Student: The target is a DUF4468 domain-containing protein from Acinetobacter: MKNYLLGLGFILSLTGCAGMPTPTDKPFTEVTQIVELPGQSKDKLFESSKIWMAKNFKSSNDVIQYADKNTGSIIGKGTIQYPCKGFMDCSAFGKDYIGFTLKIDTKDNKARISFADLTWKSMPSVNAGVVNRGGEFPLRTVQMQAQVKEKLDSIIEQYKSDVVKQQSDNW

The starting design is a 64-residue minibinder: SEFERKFGKVPKKHEKILQKTIKENPGDGLKIFKAIAFFMKQFEIAVAVLMEEDEKRKAKEENQ

Modelled complex:
Amino acid sequence: MKNYLLGLGFILSLTGCAGMPTPTDKPFTEVTQIVELPGQSKDKLFESSKIWMAKNFKSSNDVIQYADKNTGSIIGKGTIQYPCKGFMDCSAFGKDYIGFTLKIDTKDNKARISFADLTWKSMPSVNAGVVNRGGEFPLRTVQMQAQVKEKLDSIIEQYKSDVVKQQSDNW
Amino acid sequence: SEFERKFGKVPKKHEKILQKTIKENPGDGLKIFKAIAFFMKQFEIAVAVLMEEDEKRKAKEENQ
């Protein structure tokens, strides 16, 4: 009995002062931002957004699944590498992915970027003869949700920068 | 306690394997480290699976 308590405490200290991950029943299936892009027409943003999606997610066969110039909407699917931090976290999750549906809605001077259908794609792994077969799971801990939100917000900031740079190079 | 209430079904098999690895490999930090990383991942999977099972059970009770 004491050995199990010491063992659990040891695990908690190795995961840092925060302890074990905190489960949550709060849904986390979407990250959405409106990006202000002054001086950018709807049509220019639509074409630049298609290029941006193709460049950043081109490893997927189904990156762009729908594009409608009239509505200014683009829908695609993609994955990113799990946004792990630190040696323990990256040892556990560094080979995993986060999957999403990406929607970009363009208007004059702005775009709405939405990552939806967020899933954790756990890759197979083995330790001491025990097999983790992997799978696709919802994000059910506060820590995982926070890491993914931070990364997706960062990607949206990159979109804002990339779209502007791309148009300045347009000849 | 709140942890135990929500996750009393954490796979004891994986916890036992971790404790056995620690006990059998004193001073092998790398092997212990890999076992802990594997257990952390199994814990995240267990949370997701157990929460899905709990949601199904509540939905079934609501329909009775």

Where do they meet?

Tutor: Mostly along the binder's second helix, which runs from the target's Phe87 and Met88, past Trp120, to Phe137 and Arg140. A target loop spanning Met20 to Asp25 lies alongside. All structures and binding outcomes here are predictions, with no experiments behind them. Each mutant is compared with the template, the best design so far.

Student: The binder's Met51, in the second helix, rests against the target's Thr24, Asp25 and Arg140. Would you rate M51N as positive, negative or null for predicted affinity?

Tutor: Negative, most likely, so Met51 stays. The mutant has no reliable pose from which to read contacts. Asparagine may be too short and polar to replace methionine's packing.

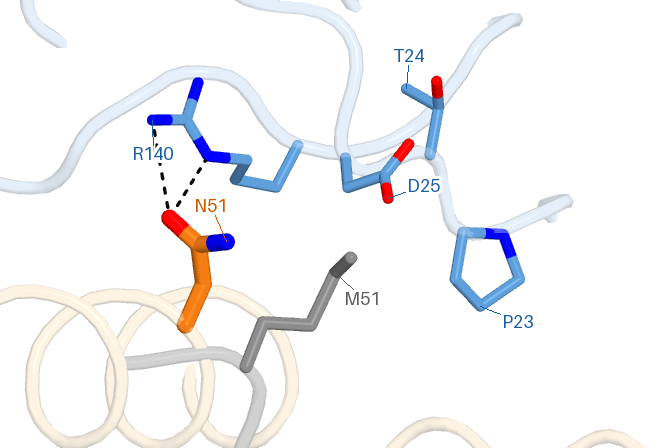
M51N beside the target's Pro23, Thr24, Asp25 and Arg140, with the old side chain gray, the new one orange and target residues blue. In every panel, a dashed line is a polar contact in that particular model; the text goes by what most predictions agree on, which may be fewer bonds.

Student: In that helix, Phe33 touches the target's Phe87 and Met88, Lys34 grazes Asn127, and Ile45 meets Trp120 and Phe137. Are F33Y, K34V and I45L together good or bad for binding?

Tutor: Bad, by prediction, and none is kept. The placement is again uncertain. An added hydroxyl, a helix-unfriendly valine or altered branching could each matter, but we cannot separate them.

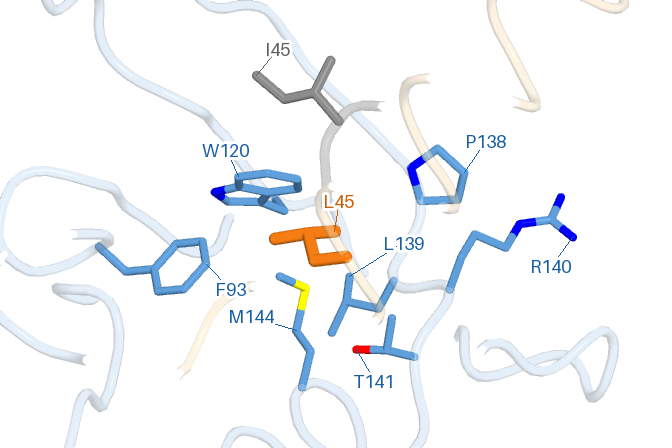
I45L laid onto the template's pose, near target residues including Phe93, Trp120 and Thr141.

Student: The binder's Phe43 lies against Met20 and Pro21 in the target loop. How does F43M look?

Tutor: Very promising: predicted binding improves greatly, and this becomes the template. Met43 has the same partners, so the contacts explain little. Elsewhere, the binder's Val47 gains the target's Thr141, while Glu55 approaches the like-charged Asp25. Perhaps flexible methionine fits the loop better than a rigid ring does.

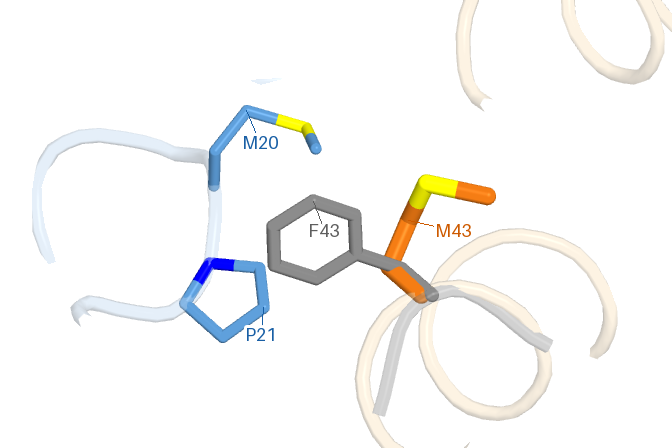
F43M beside the target's Met20 and Pro21.

Student: Pro11, in the binder's first helix, touches the target's Met20, and Ile45 meets Trp120 and Phe137. True or false: P11K with I45V would favor binding over the template.

Tutor: True, as modelled, and both carry forward. Lys11 still touches Met20, while Val45 keeps only Trp120. The binder's Gln42 gains a hydrogen bond to the target's Asn132, although Lys41 loses one to Ser122 and some packing disappears. Removing proline may steady the helix, but neither mutation is tested alone.

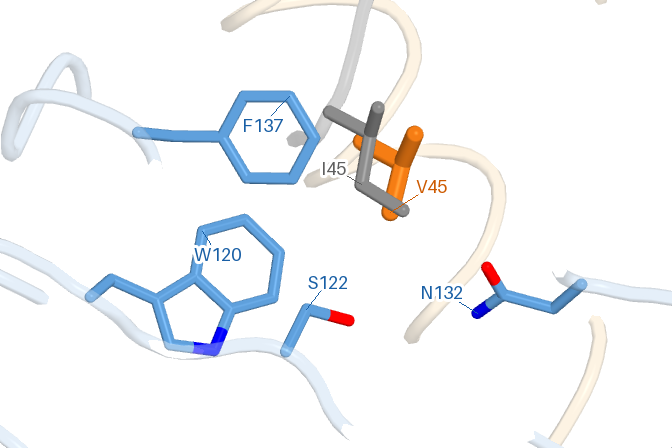
I45V among the target's Trp120, Ser122, Asn132 and Phe137.

Student: Late in the second helix, Ala48 touches the target's Phe137, and Glu55 forms a salt bridge with Arg140. In which direction do A48S and E55L push binding?

Tutor: Nowhere; predicted binding stays about level, and the template stands. Ser48 keeps Phe137, while Leu55 only brushes Asp25 and Arg140. The salt bridge seems dispensable, unless packing gained elsewhere offsets its loss.

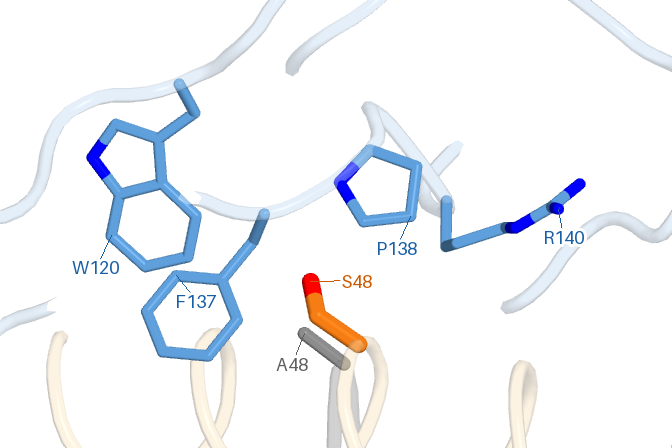
A48S near the target's Trp120, Phe137, Pro138 and Arg140.

Student: In the first helix, Lys11 contacts the target's Met20, and Glu15 hardly reaches Leu14. How would you rate K11I with E15L?

Tutor: Most likely null for predicted affinity, so neither is adopted. Ile11 retains Met20, and Leu15 settles against the target's Tyr4, Gly7 and Leu8. Leucine suits that largely nonpolar patch, yet the added contact brings no evident benefit.

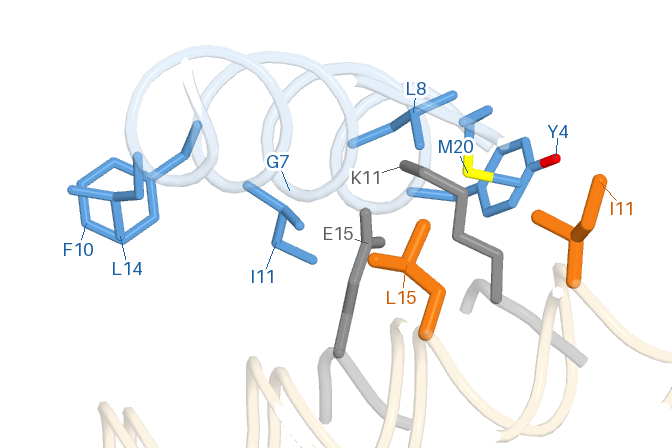
K11I and E15L with target residues including Tyr4, Gly7, Leu8, Leu14 and Met20.

Student: The binder's Val45 touches the target's Trp120; Met51 meets Pro23, Asp25 and Arg140; and Glu55 pairs with Arg140. Good or bad: V45Q, M51L and E55L?

Tutor: Good for predicted binding, and all three enter the template. Gln45 lies against Trp120 and Phe137 and hydrogen-bonds to the target's Ser122 and Asn132. Leu51 contacts Thr24 and Arg140, Leu55 contacts Asp25, and the binder's Lys41 regains its bond to Ser122. Glutamine plausibly suits a site with both aromatic and polar groups, though the credit belongs to the set.

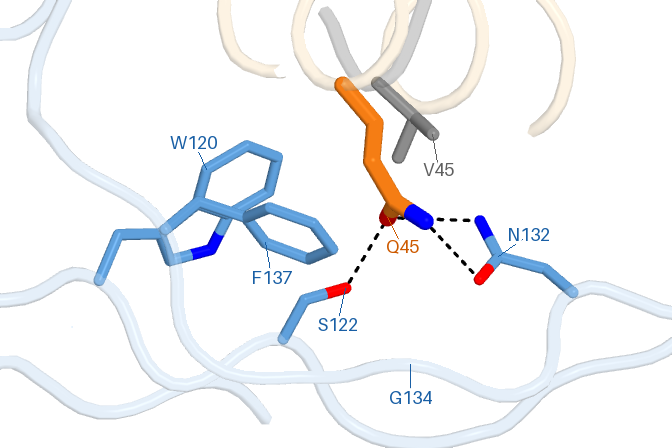
V45Q among the target's Trp120, Ser122, Asn132, Gly134 and Phe137.

Student: The binder's Phe7 touches the target's Met20, and Phe33 covers Phe87, Met88 and Ser91. Its Glu44 sits against Phe93, Trp120 and Met144 and hydrogen-bonds to Thr141. How do F7Y, F33M and E44D look?

Tutor: Unremarkable, with computed binding about unchanged and the template retained. Tyr7 only skims Met20 and Pro21, while Met33 holds Phe87 and Met88. Asp44 trades Met144 for Pro21 but keeps the aromatic neighbors and the hydrogen bond. Similar chemistry at 33 and 44 probably preserves enough of the fit.

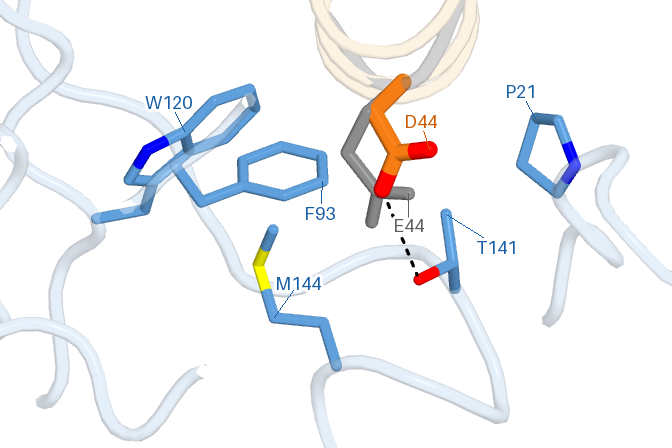
E44D beside the target's Pro21, Phe93, Trp120, Thr141 and Met144.

Student: The binder's Phe38 lies across the target's Ser125, Val126, Asn127, Val130 and Asn132. Its Lys41 runs along Ala92, Phe93 and Trp120, forms a salt bridge with Asp96, and hydrogen-bonds to Ser122 and the Met123 backbone. Its Glu44 bonds to Thr141. True or false: F38Q, K41M and E44P would favor binding.

Tutor: False; they are predicted to disfavor it strongly, and are dropped. The binder shifts, Gln38 finds no lasting contact, and Met41 keeps only Ala92. Pro44 touches Phe93 and Trp120 without the hydrogen bond. Losing both the ring's packing and the lysine's polar network is a likely cause, though proline could also strain the helix.

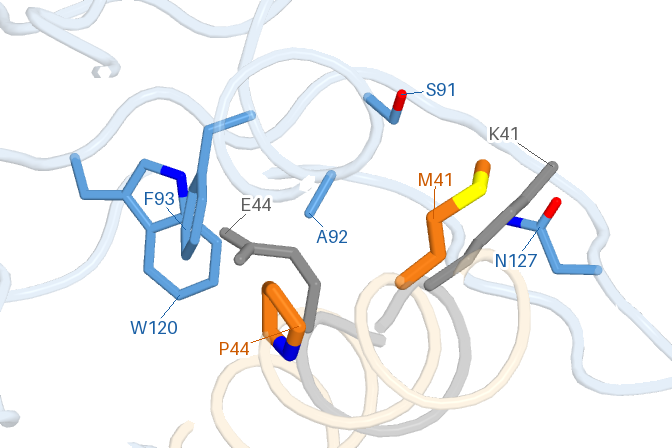
K41M and E44P, with the old binder laid onto the new pose, near target residues including Ala92, Phe93 and Trp120.

Student: The binder's Gln45 bonds to the target's Ser122 and Asn132, and Leu51 touches Thr24 and Arg140. Which way do Q45V and L51E push binding?

Tutor: Downward, in the prediction, so the template holds. Val45 touches Trp120 and Phe137 but cannot make those hydrogen bonds. Glu51 keeps Arg140 while bringing negative charge close to the target's Asp25. Lost bonds, repulsion or both may be responsible.

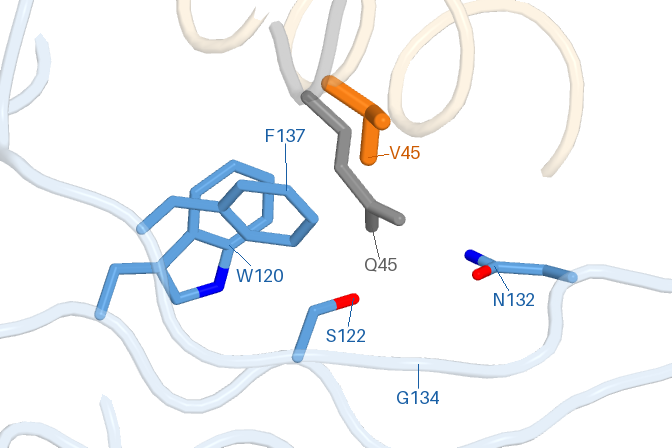
Q45V among the target's Trp120, Ser122, Asn132, Gly134 and Phe137.

Student: The binder's Lys41 has its network around the target's Asp96, and Ala48 touches only Phe137. Positive, negative or null: K41H with A48Y?

Tutor: Negative for expected affinity; neither is kept. His41 hydrogen-bonds to Asp96, Ser122 and Asn132, but lacks the salt bridge and the Met123 bond. Tyr48 spreads over Trp120, Phe137 and their neighbors, bonding to Arg140 and Thr141. Meanwhile, the binder's Phe39 and Met43 lose the target's Met20, and Met43 also loses Pro21. Mostly neutral histidine may replace lysine poorly, or bulky tyrosine may lever the helix off that loop.

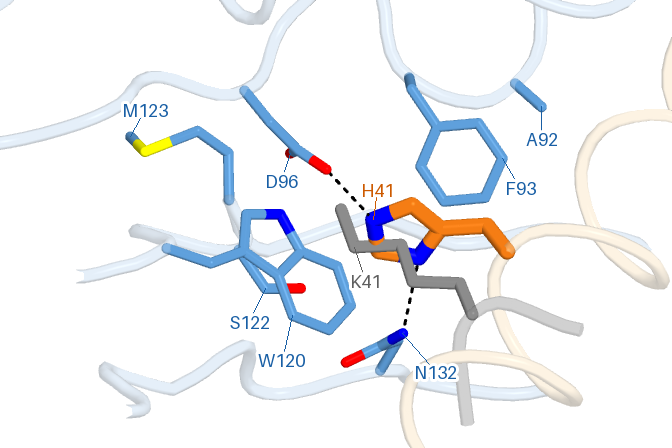
K41H with target residues including Asp96, Trp120, Ser122, Met123 and Asn132.

Student: With Ala48 on the target's Phe137, and Leu51 on its Thr24 and Arg140, is A48V with L51K good or bad?

Tutor: Neither, for predicted binding, so the template stays. Val48 adds the target's Trp120, Pro138 and Arg140, while Lys51 keeps Arg140 and forms a salt bridge with Asp25. Some packing is lost elsewhere. Lysine's long stem may stand in for leucine, and its charge suits Asp25 better than glutamate's.

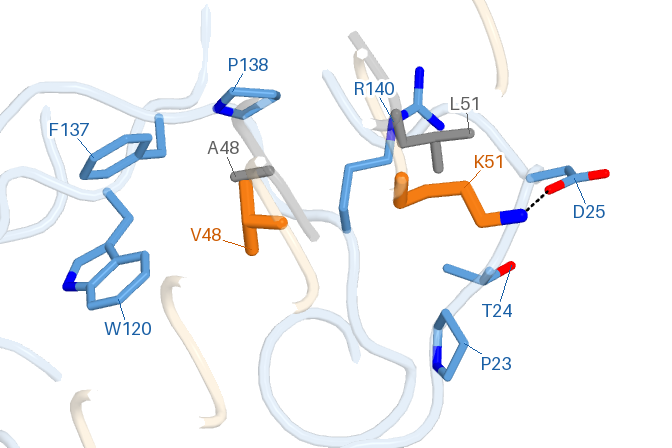
A48V and L51K with target residues including Asp25, Trp120, Phe137 and Arg140.

Student: Arg5, early in the binder's first helix, has no persistent target contact. How does R5K look?

Tutor: Unremarkable: modelled binding is about the same, and Arg5 remains. Lys5 makes no lasting contact either, and preserving a charge away from the interface presumably changes little.

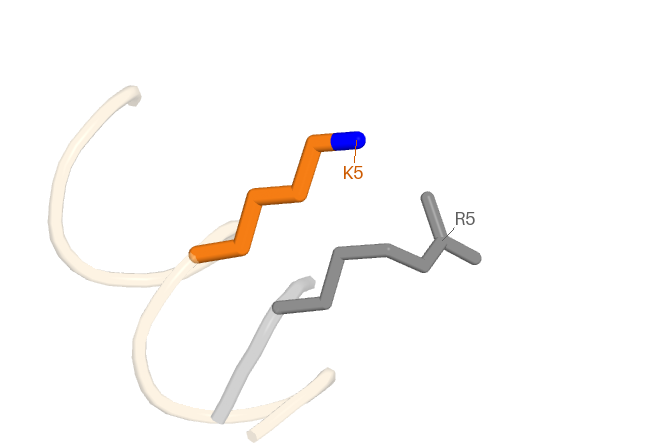
R5K, with no target residue close enough to be drawn.

Student: The binder's Lys11 leans on the target's Met20. True or false: K11Q would favor binding.

Tutor: False; predicted binding is essentially unaffected, and Lys11 stays. Gln11 touches Met20 too, as proline and isoleucine do, which suggests that this contact needs no positive charge.

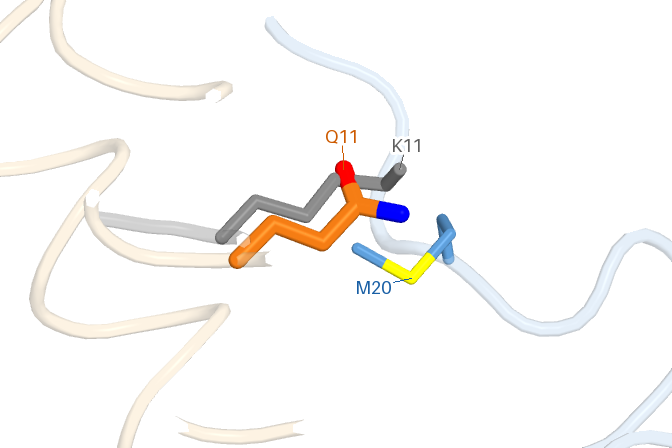
K11Q beside the target's Met20.

Student: Gln42, midway along the second helix, touches and hydrogen-bonds to the target's Asn132. In which direction does Q42L push binding?

Tutor: Nowhere appreciable, as computed, so Gln42 is retained. Leu42 still rests against Asn132 without the hydrogen bond. That bond may be worth little more than the bonds to water it replaces.

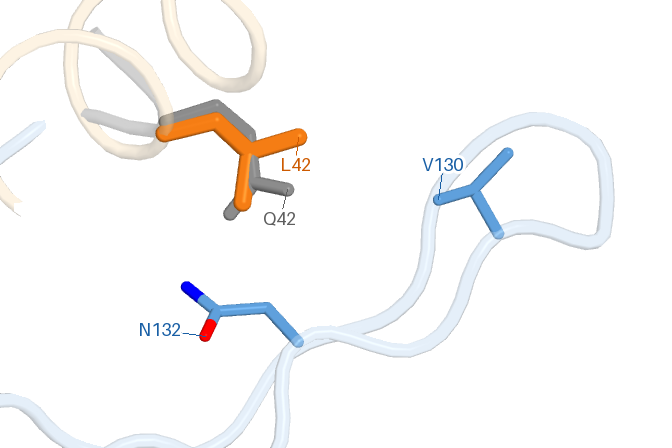
Q42L near the target's Val130 and Asn132.

Student: The binder's Phe33 covers the target's Phe87, Met88 and Ser91, while Glu44 meets Phe93, Trp120 and Met144 and bonds to Thr141. How would you rate F33V with E44P?

Tutor: Null, most likely, for predicted affinity; the template is unchanged. Val33 keeps Phe87 and Met88. Pro44 touches Pro21, Phe93 and Trp120, with no bond to Thr141. Proline's tolerance here suggests that the steep drop with F38Q, K41M and E44P owes more to the changes at 38 and 41.

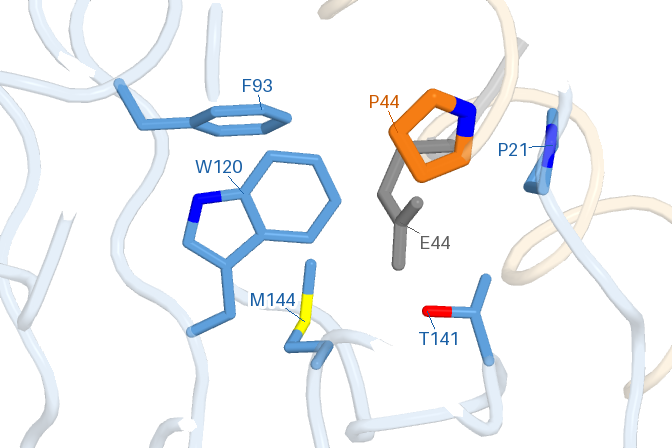
E44P beside the target's Pro21, Phe93, Trp120, Thr141 and Met144.

Student: The binder's Leu51 sits against the target's Thr24 and Arg140. Good or bad: L51F?

Tutor: Neither, by prediction, and Leu51 stays. Phe51 lies along the target's Pro23, Thr24 and Asp25, while the binder's Leu55 picks up Arg140. This looks like an even exchange of packing.

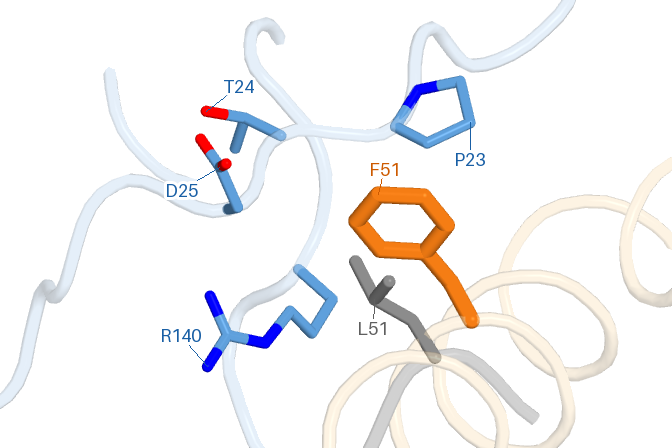
L51F beside the target's Pro23, Thr24, Asp25 and Arg140.

Student: Which design comes out best overall?

Tutor: The one carrying P11K, F43M, I45Q, M51L and E55L relative to the start. It is predicted to bind far better, with a confidently modelled interface: SEFERKFGKVKKKHEKILQKTIKENPGDGLKIFKAIAFFMKQMEQAVAVLLEEDLKRKAKEENQ

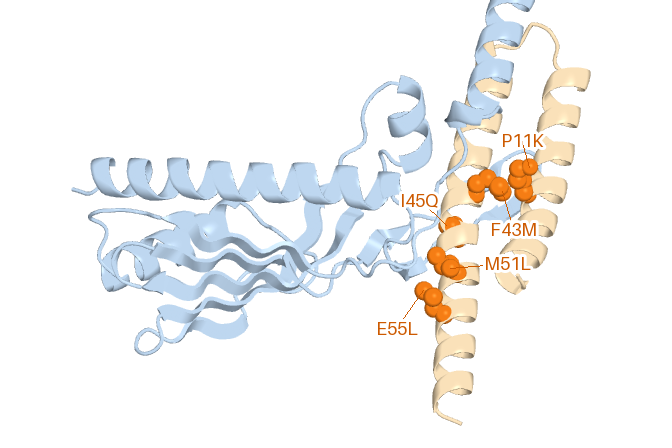
The whole final complex, with the target pale blue, the binder pale orange and side chains that differ from the start as orange spheres.

Student: So what does this target want from a binder?

Tutor: The predictions favor a helix with Phe38 against the target's strand residues from Ser125 to Asn132, and Lys41 reaching past Trp120 to Asp96, although neither is tested alone. The clearest single preference is methionine over phenylalanine at binder position 43, against the target's Met20 and Pro21. Combined mutations point to glutamine at 45, where it can both pack and hydrogen-bond. Position 51 appears to want a sizeable nonpolar surface, which methionine, leucine, phenylalanine or lysine's stem can supply.

Binder positions 5, 11, 33, 42 and 44 tolerate some substitution, and small side chains fit at 48. The predictions argue against asparagine at 51 and, less directly, against glutamate there beside the target's Asp25, a bulky ring at 48, or giving up the ring at 38 and the positive charge at 41.